# Designing a helical minibinder against an Hpt domain

A protein surface that mixes hydrocarbon with charge poses a chemical problem: a binder has to cover the nonpolar side chains without stranding the charged ones away from water. The target here, an Hpt domain-containing protein from Paracoccaceae, presented such a surface, with phenylalanines, leucines and valines lying beside glutamates on a largely helical site. All structures and binding outcomes below came from computation, and none was measured.

Target sequence: MGLDAFQEVVDLFFIEVEEALEALMHGPGLEAQLHFLKGAALNLGFTEFAALCQSGETMAAAGRPREVRLHLIRAAYGTARDHFLAEWEWRLAA

Starting binder, 92 residues: EEARERKKRYEKSRERVKKMIRAAKKLLKELKKAKKNGEELSEEIKEIIRLAKKIVIGNYKASRKAYKAFEDDEELEELFEEFYEEFDEVMN

Two binder helices formed the starting interface. Helix 1 ran along target E8, L12, E16 and E19, offering several basic side chains. On helix 2, binder I48, L51 and I55 lay against a nonpolar patch that included target F6, F13, L44 and W88. Each trial made one substitution in the parent, meaning the best design up to that point.

## Trial 1: K19P

K19P, in binder helix 1, was predicted to impair binding. The lysine had rested against target L12, which proline only grazed, and binder R16 and M20 lost their packing on target L12 and V9, respectively. Proline lacks the amide hydrogen that a helical hydrogen bond needs, so it probably disturbed this stretch of helix. The substitution was discarded.

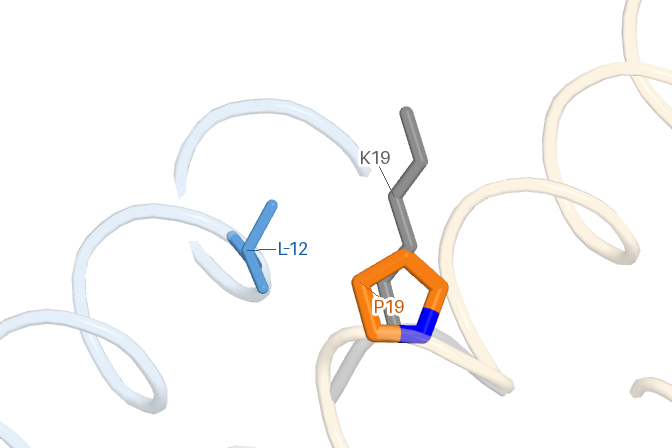
K19P beside target L12, with the old side chain in gray, the new one in orange and the target in blue. Throughout, dashed lines are the polar contacts of just the one model drawn; a bond that most other predictions lack is treated as absent in the text.

## Trial 2: E30D

E30D, farther along helix 1, left predicted binding about the same. Glutamate had brushed target M1, and the shorter aspartate brushed target G2 instead. The salt bridges from binder K12 to target E19 and binder K26 to target E8 disappeared, suggesting that neither was essential. The parent was kept.

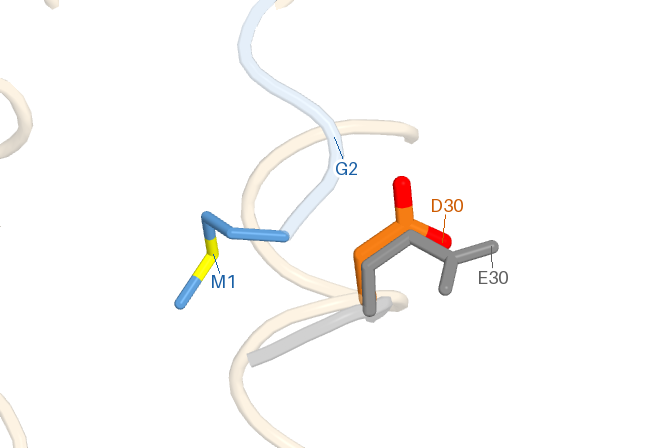
E30D with target M1 and G2.

## Trial 3: S63L

With S63L in helix 2, the design ranked level with the parent. Serine had been in marginal contact with target E16 and F36, while leucine found no steady partner, and binder M20 slipped off target V9. The added hydrocarbon apparently covered nothing useful, and serine stayed.

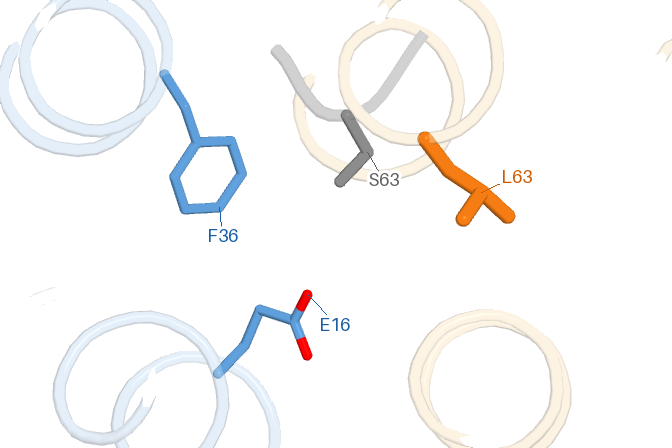
S63L with target E16 and F36.

## Trial 4: K54Q

K54Q, also in helix 2, made no appreciable difference to predicted binding. Lysine had hardly reached target N43, whereas glutamine packed against it and hydrogen-bonded to its backbone. A new hydrogen bond may do little more than replace one to water, which could explain the result. Glutamine was not adopted.

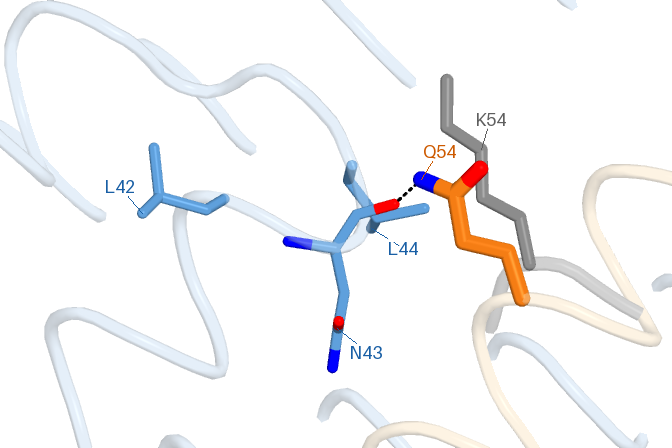
K54Q with target L42, N43 and L44.

## Trial 5: K54L

The modelled interaction was likewise steady with K54L. Leucine also packed on target N43, while binder M20 lost contact with target V9 and binder L51 with target F84. Charged, polar and nonpolar side chains had all fared alike here, so the position seemed tolerant, and lysine remained.

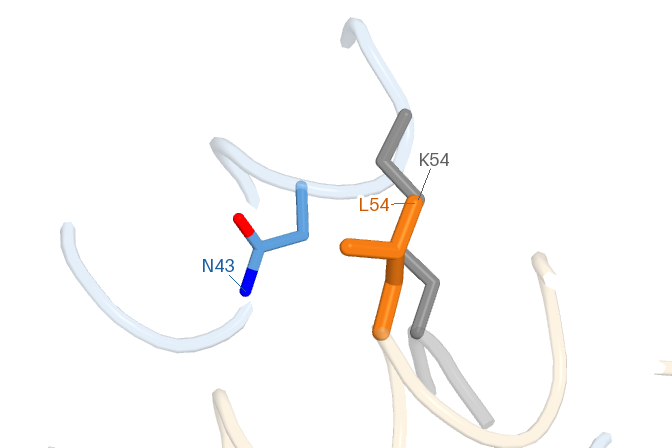
K54L beside target N43.

## Trial 6: N59K

N59K, in helix 2, neither boosted nor diminished predicted binding. Asparagine had sat loosely among target F13, E16, F36 and N43. Lysine packed on target E16 and formed a salt bridge with it, but binder S13 lost its hydrogen bond to that glutamate, and binder R16 came away from target L12 and I15. Gains and losses may have cancelled, and the parent stood.

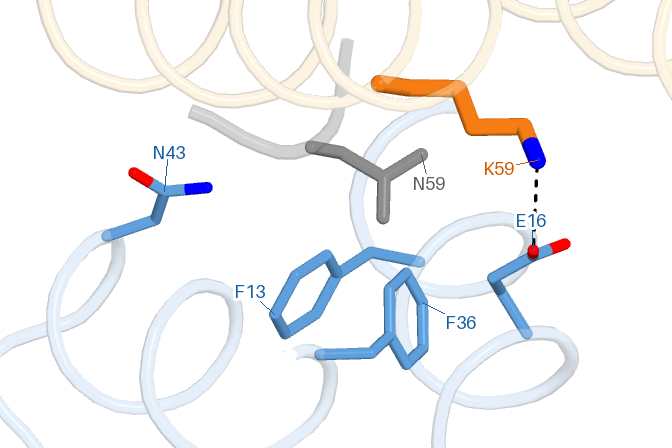
N59K among target F13, E16, F36 and N43.

## Trial 7: E47Q

E47Q, in helix 2, ranked about the same as the parent. Glutamate had formed a salt bridge with target R91, and its neutral amide counterpart made only glancing contact. The ion pair seemed to contribute little, as is common where water competes for both charges. The substitution was set aside.

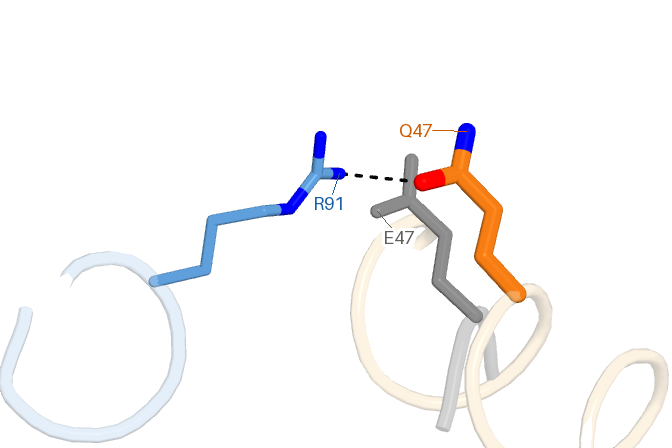
E47Q beside target R91.

## Trial 8: N59A

Predicted binding held steady with N59A. Alanine traded the loose contacts of asparagine for packing on target F13. Binder I55 gained a backbone hydrogen bond to target N43, while binder M20 lost target V9. The asparagine amide appeared dispensable, but a methyl group brought no net advantage and was not carried forward.

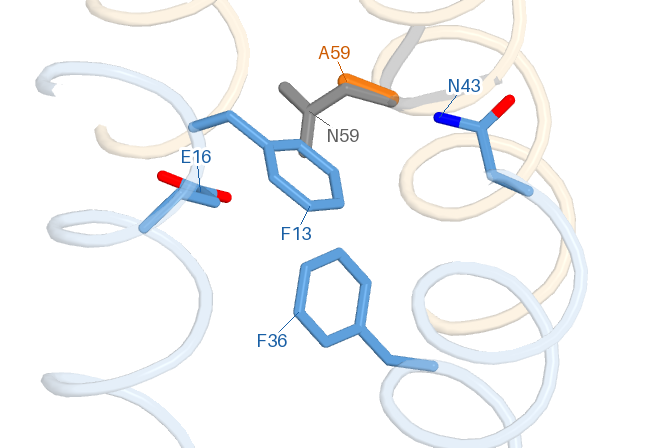
N59A among target F13, E16, F36 and N43.

## Trial 9: S13H

S13H, in helix 1, left the modelled interaction essentially unchanged. Histidine preserved the hydrogen bond that serine had made to target E16 and added packing against it, while binder M20 again lost target V9. The ring seemed to do much the same job as the hydroxyl, and serine was retained.

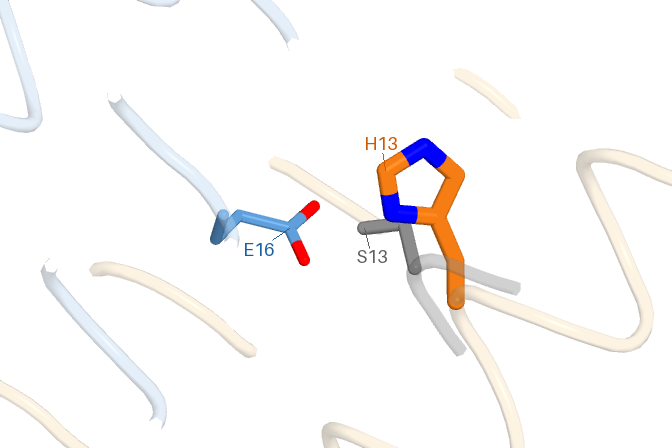
S13H beside target E16.

## Trial 10: A23Q

A23Q, in binder helix 1, ranked no better and no worse. Alanine had packed on target E8, and the longer glutamine reached target A5 as well. The salt bridges from binder K12 to target E19 and binder K26 to target E8 were lost, possibly offsetting the extra contact. Alanine stayed.

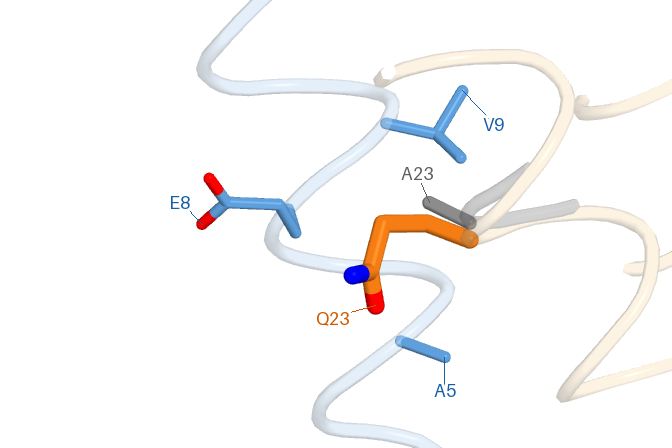
A23Q with target A5, E8 and V9.

## Trial 11: R9H

R9H, early in helix 1, had little effect on predicted binding. Arginine had lain against target A23, whereas histidine only skimmed target E19. Binder K12 and E47 also lost their salt bridges to target E19 and R91, respectively. These interactions looked expendable, but nothing was gained and the parent was kept.

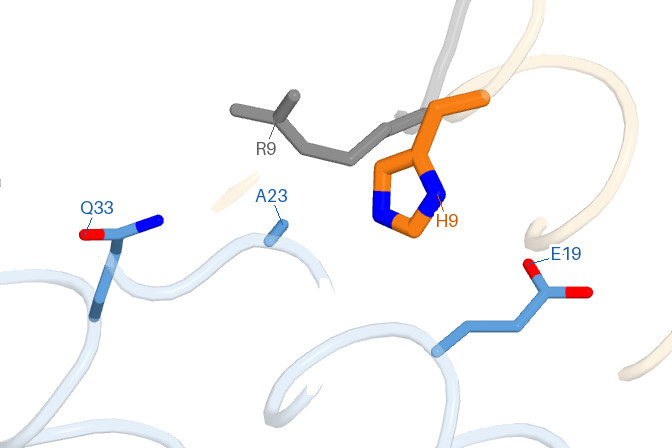
R9H with target E19, A23 and Q33.

## Trial 12: G58E

The modelled interaction got weaker with G58E in helix 2. Glycine had made a backbone hydrogen bond to target N43, and glutamate replaced this with packing on the same residue. Having no side chain, glycine probably let the helix approach closely, while a bulky, charged group may have got in the way. Only glutamate was tried, so size and charge could not be separated. Glycine remained.

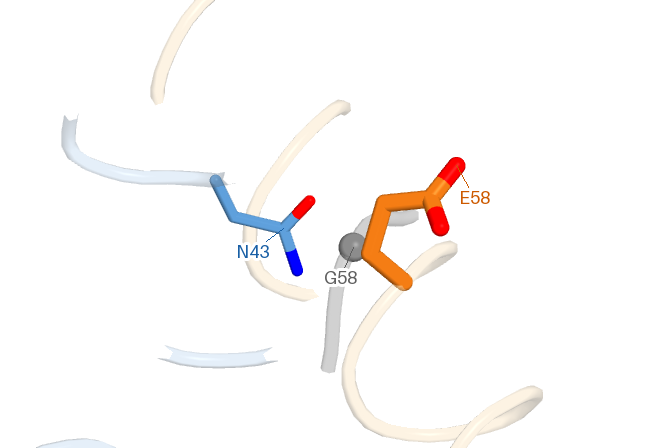
G58E beside target N43.

## Trial 13: E47K

E47K produced no clear shift in predicted binding. Reversing the charge removed the salt bridge to target R91 and left lysine without a stable contact, and binder M20 lost target V9. Together with E47Q, this suggested that charge at this position mattered little. The parent was unchanged.

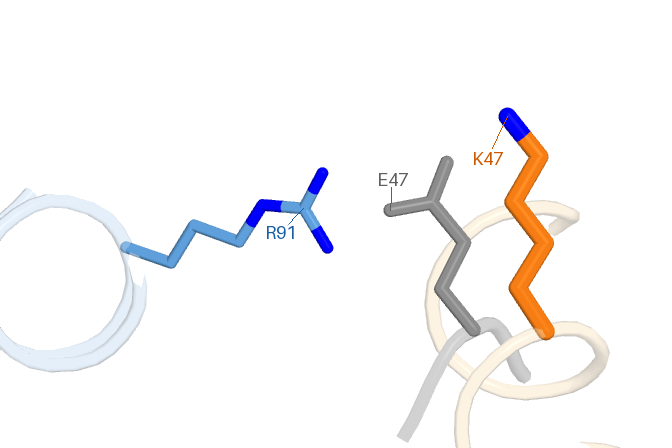
E47K with target R91.

## Trial 14: R6K

The design carrying R6K, near the start of helix 1, ranked alongside the parent. Neither side chain touched the target consistently, so exchanging one positive residue for another presumably left the interface alone. Arginine was kept.

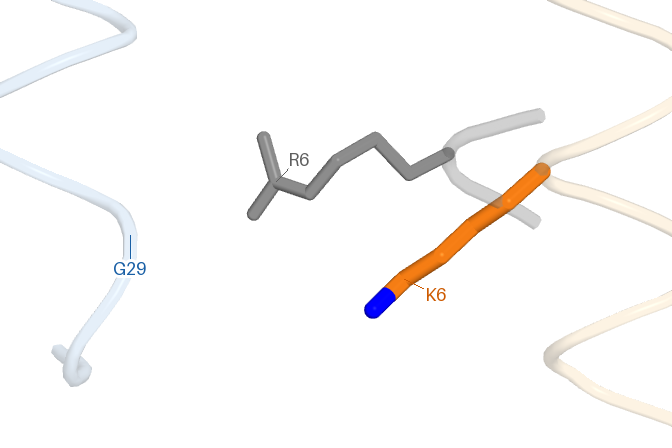
R6K with target G29.

## Trial 15: R9K

R9K was predicted to leave binding much as it was. Lysine gave up the arginine's packing on target A23 and found no lasting replacement, while binder M20 lost target V9. As with R9H, the result implied that this end of helix 1 bore little of the load, and the substitution was dropped.

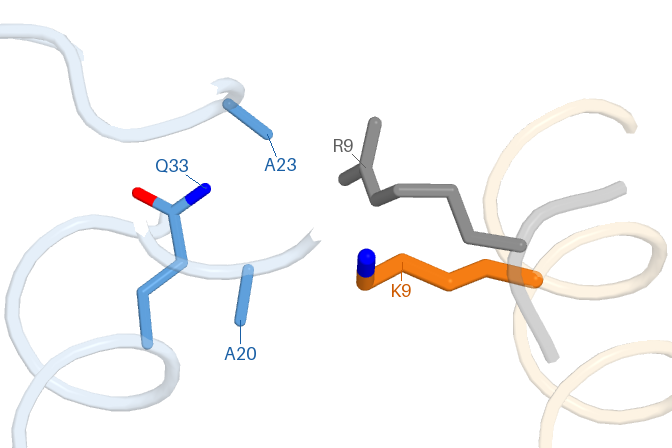
R9K with target A20, A23 and Q33.

## Trial 16: N59M

N59M was predicted to boost binding. Where asparagine had made only faint contacts, methionine packed on target F13, E16 and F36, and binder A62 gained packing on target A40. The gain came even though binder K19 left target L12 and binder K26 lost its salt bridge to target E8.

The earlier substitutions here suggested an explanation. Alanine was nonpolar but short and packed only on target F13, while lysine was long but charged and engaged only target E16. Methionine, being long, flexible and nonpolar, probably suited the space between the two aromatic rings. This design became the parent.

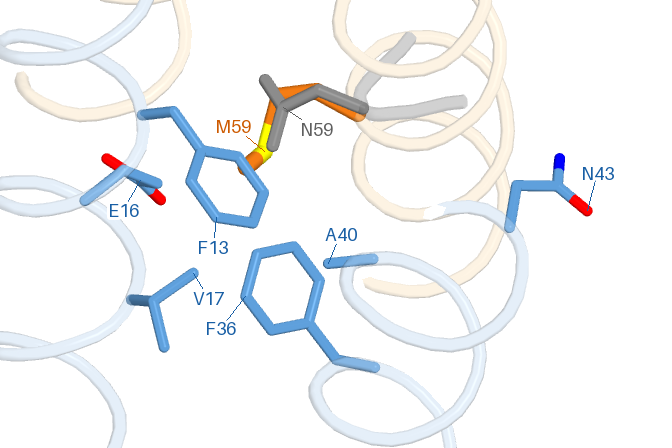
N59M among target F13, E16, V17, F36, A40 and N43.

## Trial 17: M20K

M20K, in helix 1 of the N59M parent, was predicted to improve binding. Methionine had packed on target V9, L12 and F13. Lysine kept the contact with target L12 and formed a salt bridge with target E16. Binder K19 and K26 recovered their interactions with target L12 and E8, respectively, and binder M59 extended its packing to target A40. Meanwhile, binder S13 lost its hydrogen bond to target E16, and binder R16 left target L12 and I15.

Lysine plausibly suited this boundary because its methylene groups could lie on the leucine while its charged tip met the glutamate. A salt bridge to target E16 had not been enough in N59K, so the placement of the charge and the accompanying rearrangements may both have mattered. The substitution was carried forward.

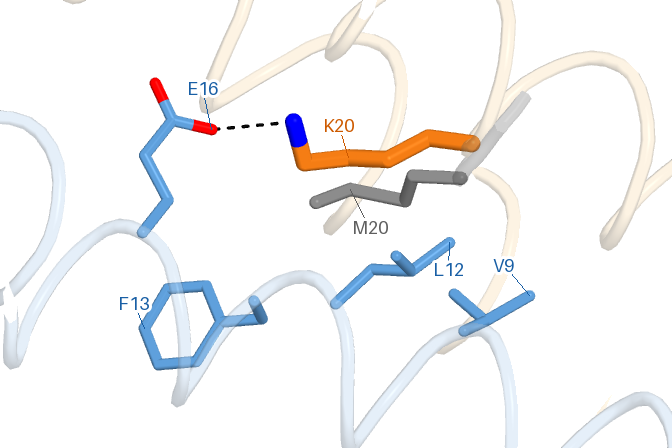
M20K with target V9, L12, F13 and E16.

## The resulting design: M20K/N59M

The best design overall was M20K/N59M, which ranked far better than the start and had a confidently predicted interface. M20K was tested only in the presence of N59M, so its effect alone remained unknown.

Final binder: EEARERKKRYEKSRERVKKKIRAAKKLLKELKKAKKNGEELSEEIKEIIRLAKKIVIGMYKASRKAYKAFEDDEELEELFEEFYEEFDEVMN

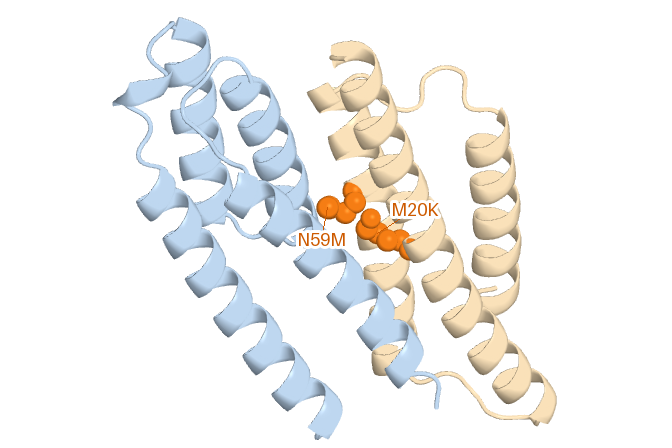
The whole final complex, with the target in pale blue, the binder in pale orange and the side chains that differ from the start as orange spheres.

## What this target wants from a binder

The predictions favored a nonpolar face on helix 2. Binder I48, L51 and I55 together covered target F6, V9, V10, F13, L44, F84, W88 and L92, although these binder positions were never varied and their importance was inferred from contacts. Binder position 59 did best with a long, flexible, nonpolar side chain spanning target F13 and F36. Binder A62, A66 and Y67 continued the packing around target F36.

On helix 1, the predictions favored lysine at binder position 20, against target L12 and E16. Binder K12 and R16 paired with target E19, and binder K26 with target E8, though the bridges from binder K12 and K26 could be lost without a predicted penalty. Binder positions 6, 9, 13, 23, 30, 47, 54 and 63 tolerated the substitutions tried, and an extra polar contact was no guarantee of a better rank.

The changes to avoid were proline at binder position 19 and glutamate at binder position 58. The predictions thus favored an unbroken helix 1 alongside target L12, and glycine where helix 2 passed close to target N43.